The starting design was a 125-residue nanobody (VHH) directed at a CobW C-terminal domain-containing protein from Candidatus Uhrbacteria. Modelling could not place it on the target with any certainty. All structures and binding effects described here were predicted by computation, and none was measured.

Target sequence, possibly a single domain of the protein: MFTNQDLTFFGRRLRILLFGLTVTKYHENFLENQVTFTVIGQVFLEDKLLNKICRLCEAASVSLTPFGNSAIVIVRGVNFPFWQ

Starting binder sequence: QVQLVESGGGVVQPGRSLRLSCAASGSLSRFNTIGWYRQAPGKQRELVASIDVSSGTTNYADSVKGRFTISRDNSKNTMYLQMNSLKPEDTAVYYCYAERLREKNPGSTISIEYWGQGTQVTVSS

Residues are numbered sequentially along each chain, without an antibody numbering scheme. Each round applied one or more swaps to the incumbent, the best design up to that point.

## Round 1

K104F/S111N/I112H altered the binder's CDR3 loop, where Lys104, Ser111 and Ile112 had no reliably known partners. Introduced into the binder, these swaps compromised the predicted affinity. The variant's position on the target was also uncertain, so contacts could not explain the decline.

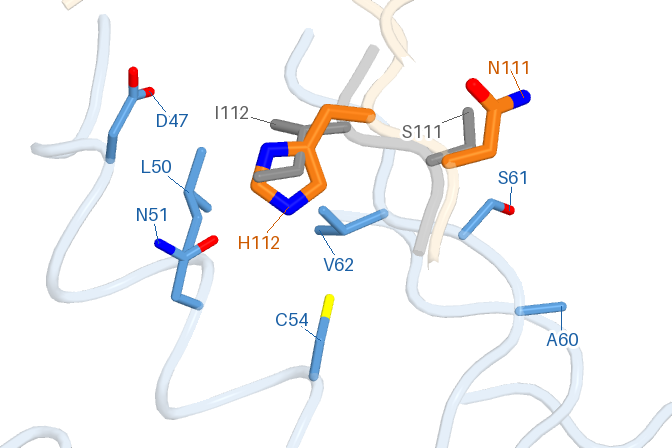
I112H and S111N near target Asp47, Leu50, Asn51 and Val62, with old side chains in gray, new ones in orange and target residues in blue. Throughout, dashed lines are the polar contacts of just the one model drawn; only those that persist from model to model count as bonds in the text.

## Round 2

T109P/E113L/Y114K replaced the binder's Thr109, Glu113 and Tyr114, CDR3 residues that likewise lacked defined contacts. With these swapped in, the nanobody ended up a weaker predicted binder. No dependable binding mode emerged to suggest why, and the starting design remained the incumbent.

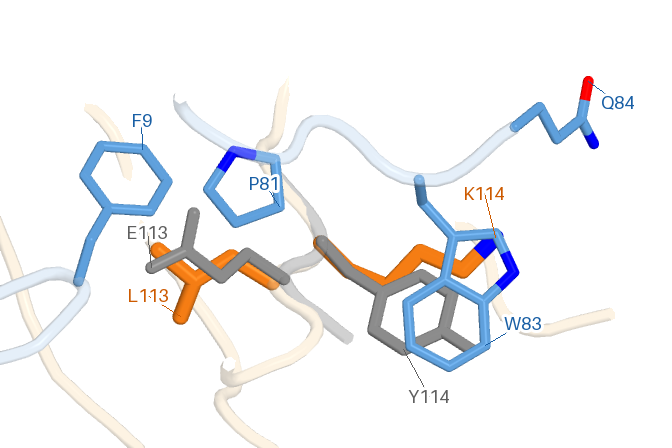
E113L and Y114K near target Phe9, Pro81, Trp83 and Gln84, with the old binder superimposed on the new pose.

## Round 3

Y114R changed only the binder's Tyr114, at the end of CDR3, which had no established contacts. What it produced was much tighter predicted binding, and the variant became the incumbent.

The complex was now well defined. The new Arg114 formed a salt bridge with target Asp47 and a hydrogen bond to the backbone of target Leu45. Arginine's guanidinium group can serve a carboxylate and a backbone carbonyl at once, which probably anchored the loop. Beside it, binder residues 111 to 113 paired with a target strand through backbone hydrogen bonds.

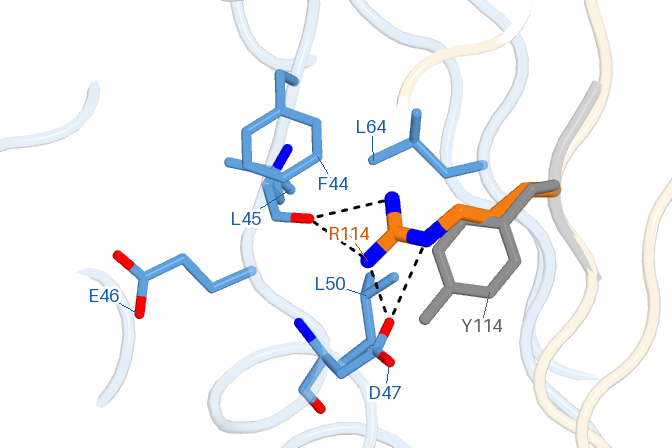
Y114R beside target Phe44, Leu45, Asp47 and Leu50.

## Round 4

R114L put leucine in place of the binder arginine that engaged target Leu45 and Asp47. In this variant, the modelled bond with the target was far weaker than in the incumbent. The binder lost its defined position, plausibly because a hydrocarbon side chain offers neither a charge nor a hydrogen-bond donor.

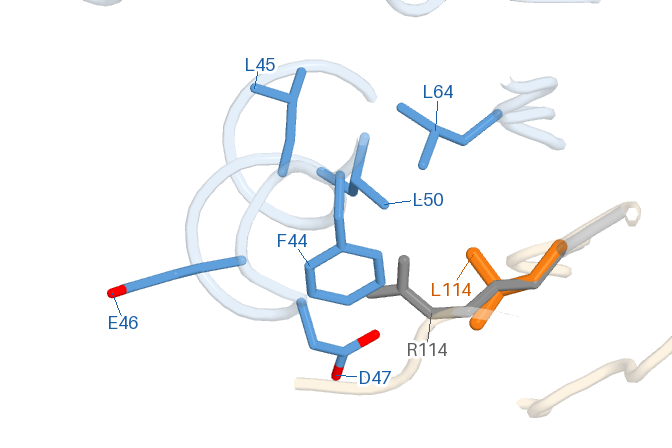
R114L beside target Leu45, Asp47 and Leu50.

## Round 5

I112F enlarged the binder's Ile112, which lay against target Leu50 and Asn51 on a helix and Val62 on the strand. Introduced alone, it severely compromised the predicted affinity. No reliable complex remained. Phenylalanine is also hydrophobic, so the likely problem was shape: a rigid ring may not fit between helix and strand.

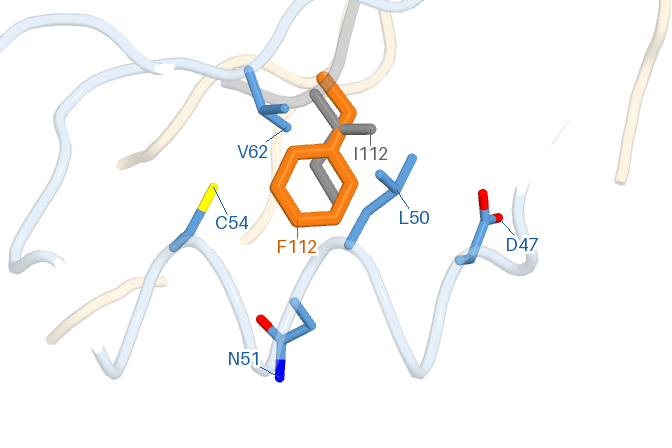
I112F among target Leu50, Asn51, Cys54 and Val62.

## Round 6

R30N/I112R/E113D combined a CDR1 swap with two in CDR3. Binder Arg30 had formed a salt bridge with target Asp47, and Ile112 had sat between helix and strand. Binder Glu113 had paired with the backbone of target Val62 and Leu64, rested on Ser63 and formed a salt bridge with Arg76.

The nanobody ended up a much weaker predicted binder, with no settled placement. A charge in the hydrophobic site, a shorter acid and the loss of a positive charge near target Asp47 could each have contributed.

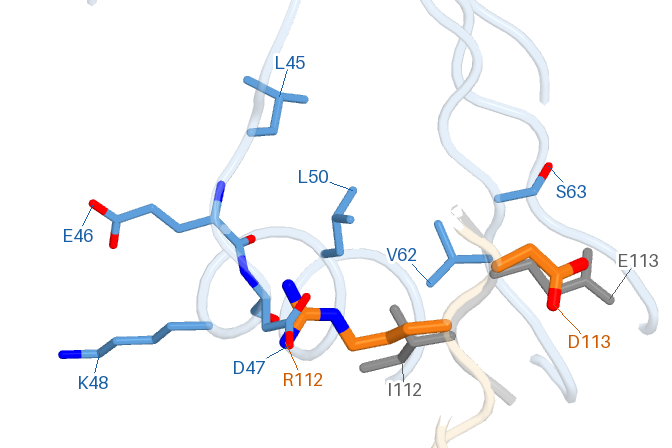
I112R and E113D near target Asp47, Leu50, Val62 and Ser63, with the variant superimposed on the earlier design's pose.

## Round 7

R30K/K104L/R114N replaced two binder arginines that paired with target Asp47, along with Lys104, which grazed target Arg55, Glu58 and Ala59. What these swaps produced was far weaker computed binding. The interface could no longer be assigned. Short, neutral Asn114 was the leading suspect given round 4, although its effect was not isolated.

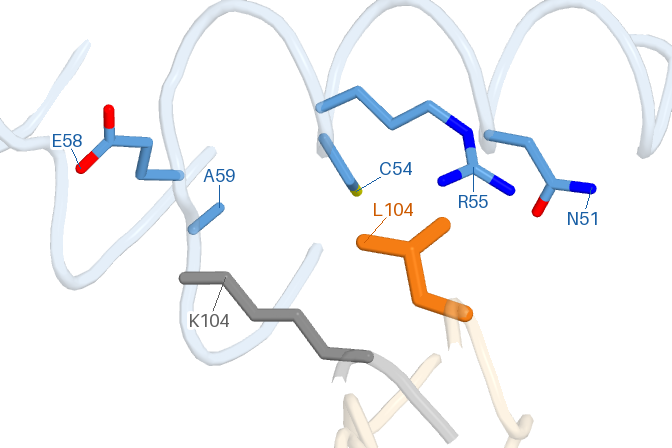
K104L near target Arg55, Glu58 and Ala59.

## Round 8

R100F/R102N/R114K exchanged three CDR3 arginines. Binder Arg100 and Arg114 had formed salt bridges with target Asp47, Arg114 had also bonded to the Leu45 backbone, and Arg102 had brushed target Asn51. In this variant, the predicted bond with the target was weaker than in the incumbent.

The binder stayed docked, with Phe100 resting on target Asp47 and Asn102 still just reaching Asn51. Lys114 kept the salt bridge and lay against target Leu64, but missed the Leu45 hydrogen bond. Losing that bond, or positive charge around Asp47, may have accounted for the decline.

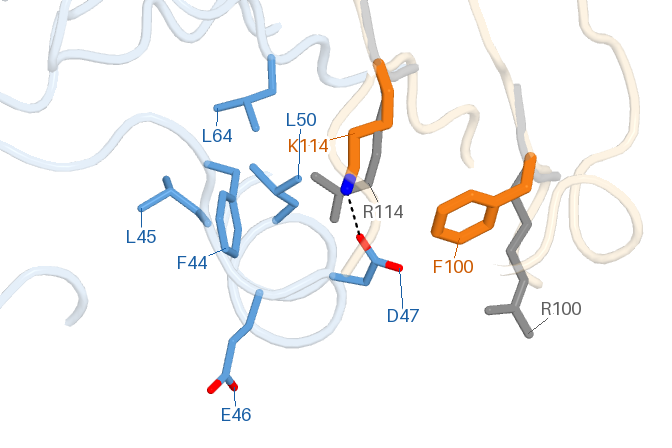
R114K and R100F near target Leu45, Asp47 and Leu64.

## Round 9

S111P/I112V/E113G rewrote the binder segment running along the target strand. Ser111 had paired with the backbone of target Ala60 and Val62 and rested on Ser61. Ile112 had contacted Leu50, Asn51 and Val62, while Glu113 had continued the pairing and reached Arg76.

Together, the swaps gave a greatly compromised predicted affinity and an undetermined binding mode. Proline lacks a backbone NH and glycine is very flexible, so either could have disrupted the strand pairing.

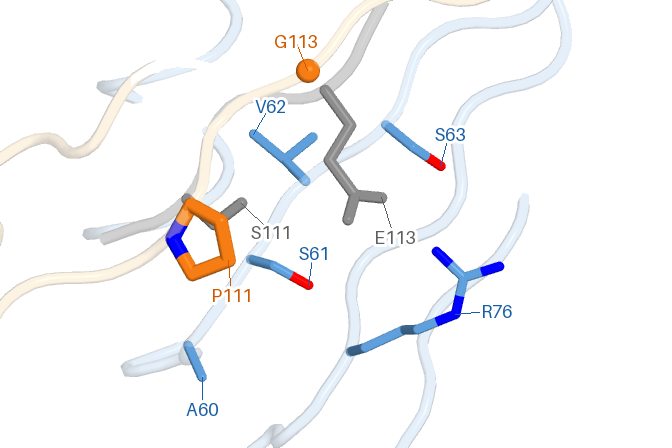
S111P and E113G along target Ala60 to Ser63 and Arg76, with the variant superimposed on the earlier design's pose.

## Round 10

R100K/E103P/S111A altered three CDR3 positions. Binder Arg100 had formed a salt bridge with target Asp47, Glu103 had hydrogen-bonded through its backbone to target Arg55, and Ser111 had paired with the strand. With these swapped in, the nanobody ended up a stronger predicted binder and became the incumbent.

Pro103 and Ala111 preserved the backbone bonds, whereas Lys100 only skimmed target Asp47, so the salt bridge from position 100 appeared dispensable. The new residues' contacts did not explain the gain. Proline may have stiffened the loop in a suitable shape, but no swap could be credited individually.

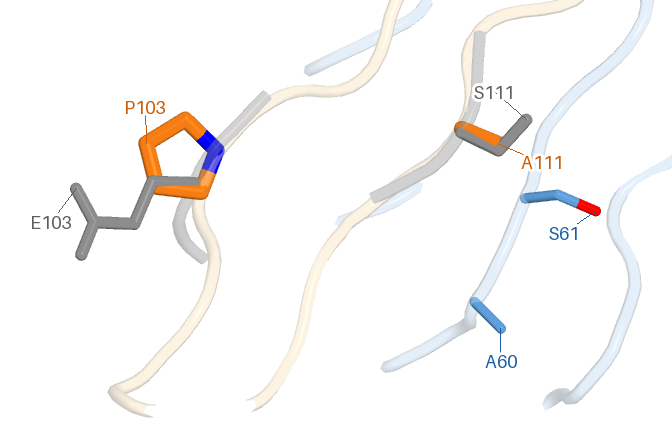
S111A and E103P, shown with target Ala60 and Ser61.

## Round 11

K104R replaced the binder's Lys104, which in the incumbent hydrogen-bonded to the backbone of target Ala59. What it produced was essentially unaltered predicted binding, and the incumbent was retained.

Arg104 lost the hydrogen bond and made only glancing contact with target Arg55, Glu58 and Ala59, while binder Gln1 gained a contact with target Glu46. Either the lost bond mattered little or the new contact offset it.

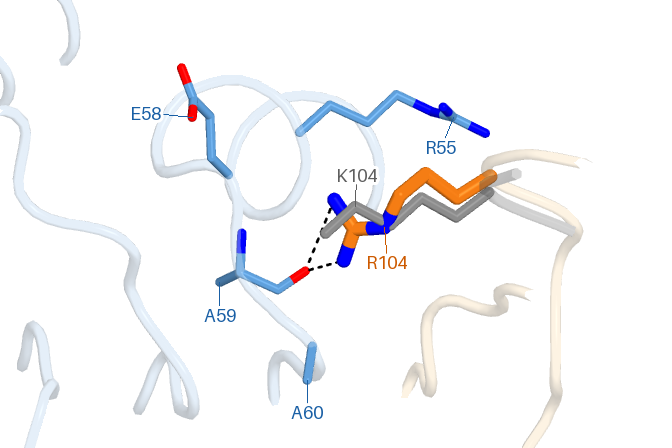
K104R near target Arg55, Glu58 and Ala59.

## Round 12

R114K, this time alone, replaced the binder arginine that now rested on target Phe44 as well as bonding to Leu45 and Asp47. In this variant, the computed bond with the target was far weaker than in the incumbent.

Lys114 retained the Asp47 salt bridge and lay against target Leu50 and Leu64, but lost Phe44 and the Leu45 hydrogen bond. New contacts from binder Gln1 to target Glu46 and binder Arg102 to target Asn51 did not compensate. Positive charge alone was therefore insufficient, and the site appeared to need arginine's reach and flat, multi-donor head.

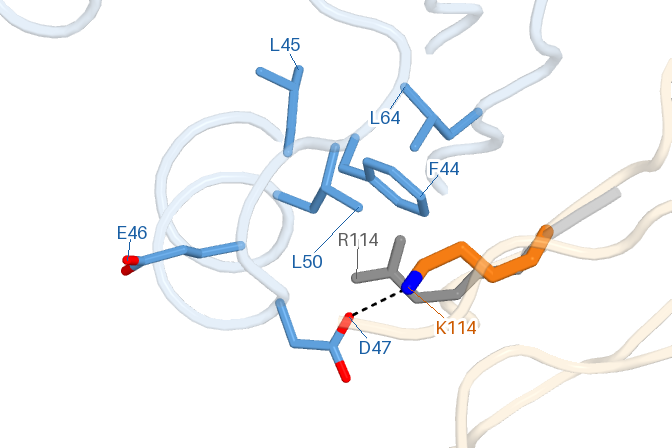
R114K beside target Phe44, Leu45, Asp47, Leu50 and Leu64.

## Round 13

T109Q/I112G/R114K changed the binder's Thr109, which grazed target Ala60, its Ile112, which lay on Leu50 and Asn51, and its Arg114, which engaged Phe44, Leu45 and Asp47. Introduced together, the swaps sharply reduced the predicted affinity. The binder could not be placed reliably. Lysine at 114 had already been costly alone, and glycine probably compounded this by leaving the hydrophobic site empty.

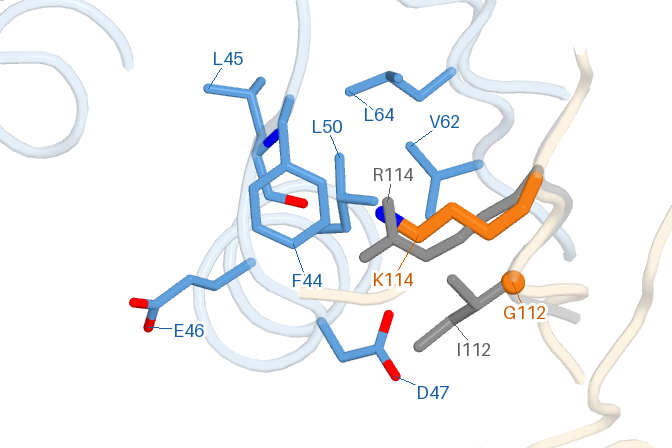
R114K and I112G near target Leu45, Asp47, Leu50 and Val62, with the variant superimposed on the earlier design's pose.

## Round 14

K100H/E113F/R114I replaced the binder's Lys100, in faint contact with target Asp47, along with Glu113 and Arg114, the salt-bridge partners of target Arg76 and Asp47. The nanobody ended up a much weaker predicted binder. Its orientation became uncertain, plausibly because nonpolar side chains could sustain neither salt bridge.

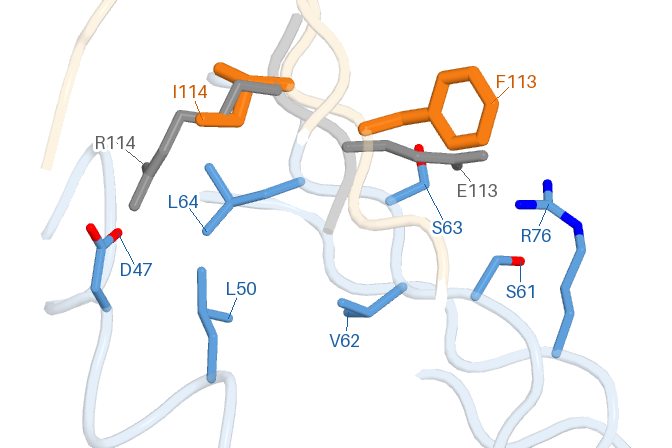
E113F and R114I near target Asp47, Ser63, Leu64 and Arg76.

## Round 15

R102Q/T109L/E113F altered the binder's Arg102 and Thr109, in marginal contact with target Asn51 and Ala60 respectively, and Glu113, which paired with the strand and Arg76. What they produced was far weaker modelled binding. No credible complex formed even though binder Arg114 was intact. Because the other two positions had contributed little contact, the loss of Glu113 was the likeliest cause.

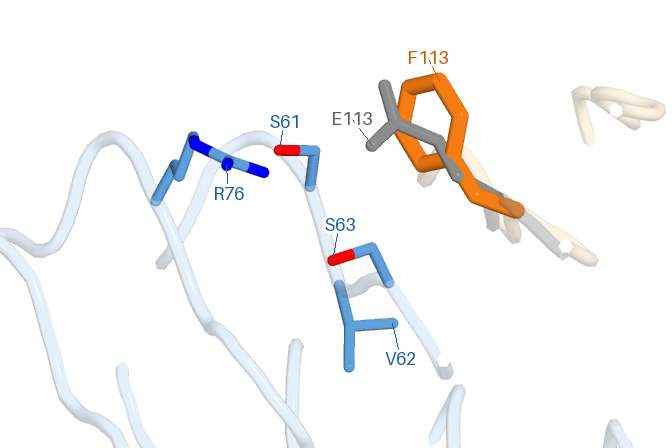
E113F near target Ser61, Val62, Ser63 and Arg76, with the variant superimposed on the earlier design's pose.

## Round 16

T109S/I110R changed the binder's Thr109, at the edge of target Ala60, and Ile110, which lay against target Cys54 and Arg55. In this variant, the predicted bond with the target was weaker than in the incumbent.

Ser109 and Arg110 kept those contacts, but Arg110 brought a positive charge close to target Arg55. Binder Pro103 and Lys104 also lost their hydrogen bonds to target Arg55 and Ala59. Repulsion may have displaced this part of the loop.

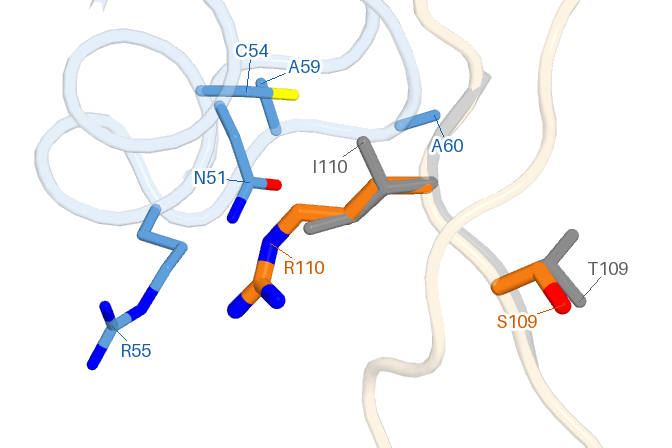
I110R and T109S near target Cys54, Arg55, Ala59 and Ala60.

## Round 17

I110L/I112V made conservative changes to the binder isoleucines facing the target helix, Ile110 at Cys54 and Arg55 and Ile112 at Leu50 and Asn51. Introduced into the binder, the pair severely compromised the predicted affinity. The defined binding mode disappeared. Leucine shifts a branch point and valine removes a carbon, which suggested that at least one site depended on a close steric fit.

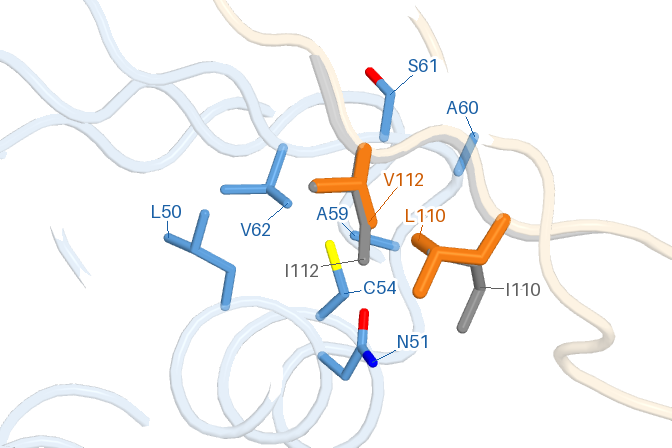
I110L and I112V near target Leu50, Asn51, Cys54 and Val62.

## Round 18

R102Y/T109R replaced the binder's Arg102 and Thr109, which only grazed target Asn51 and Ala60 respectively. With these swapped in, the nanobody ended up a stronger predicted binder and became the incumbent.

Tyr102 rested against target Asp47 and hydrogen-bonded to it, while Arg109 remained at the margin of Ala60. A tyrosine hydroxyl is a good donor to a carboxylate, making Tyr102 the more plausible source of the gain, although the swaps were not tested separately.

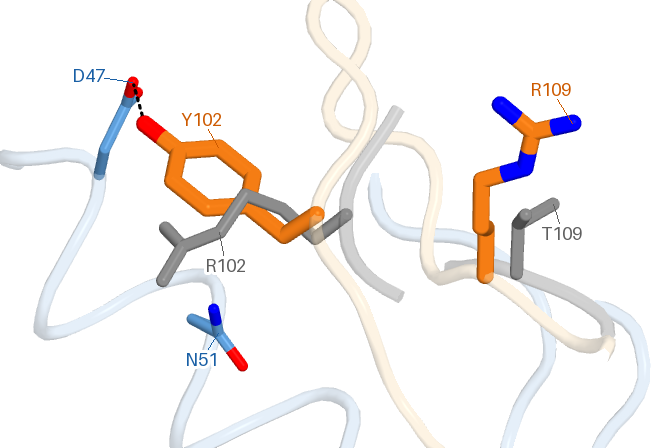
R102Y and T109R, shown with target Asp47 and Asn51.

## Final design

The round 18 variant was the best overall. It carried R100K/R102Y/E103P/T109R/S111A/Y114R and was predicted to bind far better than the starting design, through a well-defined interface.

Final binder sequence: QVQLVESGGGVVQPGRSLRLSCAASGSLSRFNTIGWYRQAPGKQRELVASIDVSSGTTNYADSVKGRFTISRDNSKNTMYLQMNSLKPEDTAVYYCYAEKLYPKNPGSRIAIERWGQGTQVTVSS

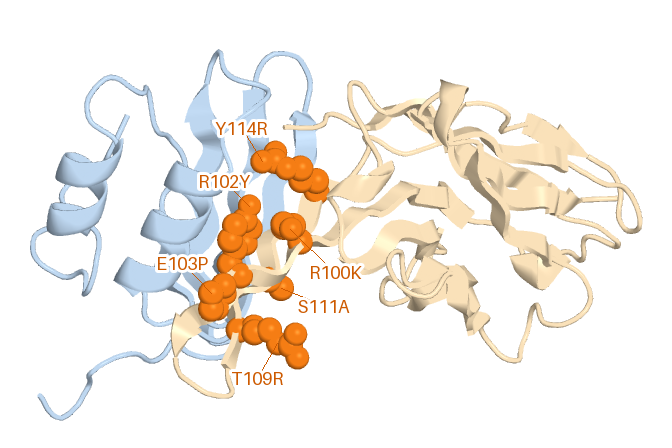
The final complex, with the target in pale blue, the binder in pale orange and side chains differing from the start as orange spheres.

## What the target favored

The predictions favored a CDR3 that paired with the target strand and anchored at target Asp47. The clearest preference was arginine at binder position 114, where it also engaged target Phe44 and the Leu45 backbone. Tyrosine, leucine and even lysine fared far worse there. Tyr102 gave Asp47 a further hydrogen bond.

Binder Ala111, Glu113 and framework Trp115 supplied backbone bonds to target Ala60, Val62 and Leu64. Serine or alanine served at 111, and glutamate at 113 complemented target Arg76. Every variant that replaced Glu113 lost predicted affinity, though always alongside other swaps. Binder Ile110 and Ile112 covered the target helix, and no tested replacement matched them. At the periphery, binder Pro103 and Lys104 bonded to target Arg55, with Lys104 also reaching Ala59, while framework Gln1 and Gln3 contacted Phe44 and Gln117 contacted Pro66.

The predictions thus favored keeping Arg114, Glu113 and both isoleucines, with more latitude at binder positions 100, 102, 103, 104 and 109. They argued against an aromatic ring at 112 and, less directly, against proline or glycine in the paired segment and a positive charge at 110 beside target Arg55.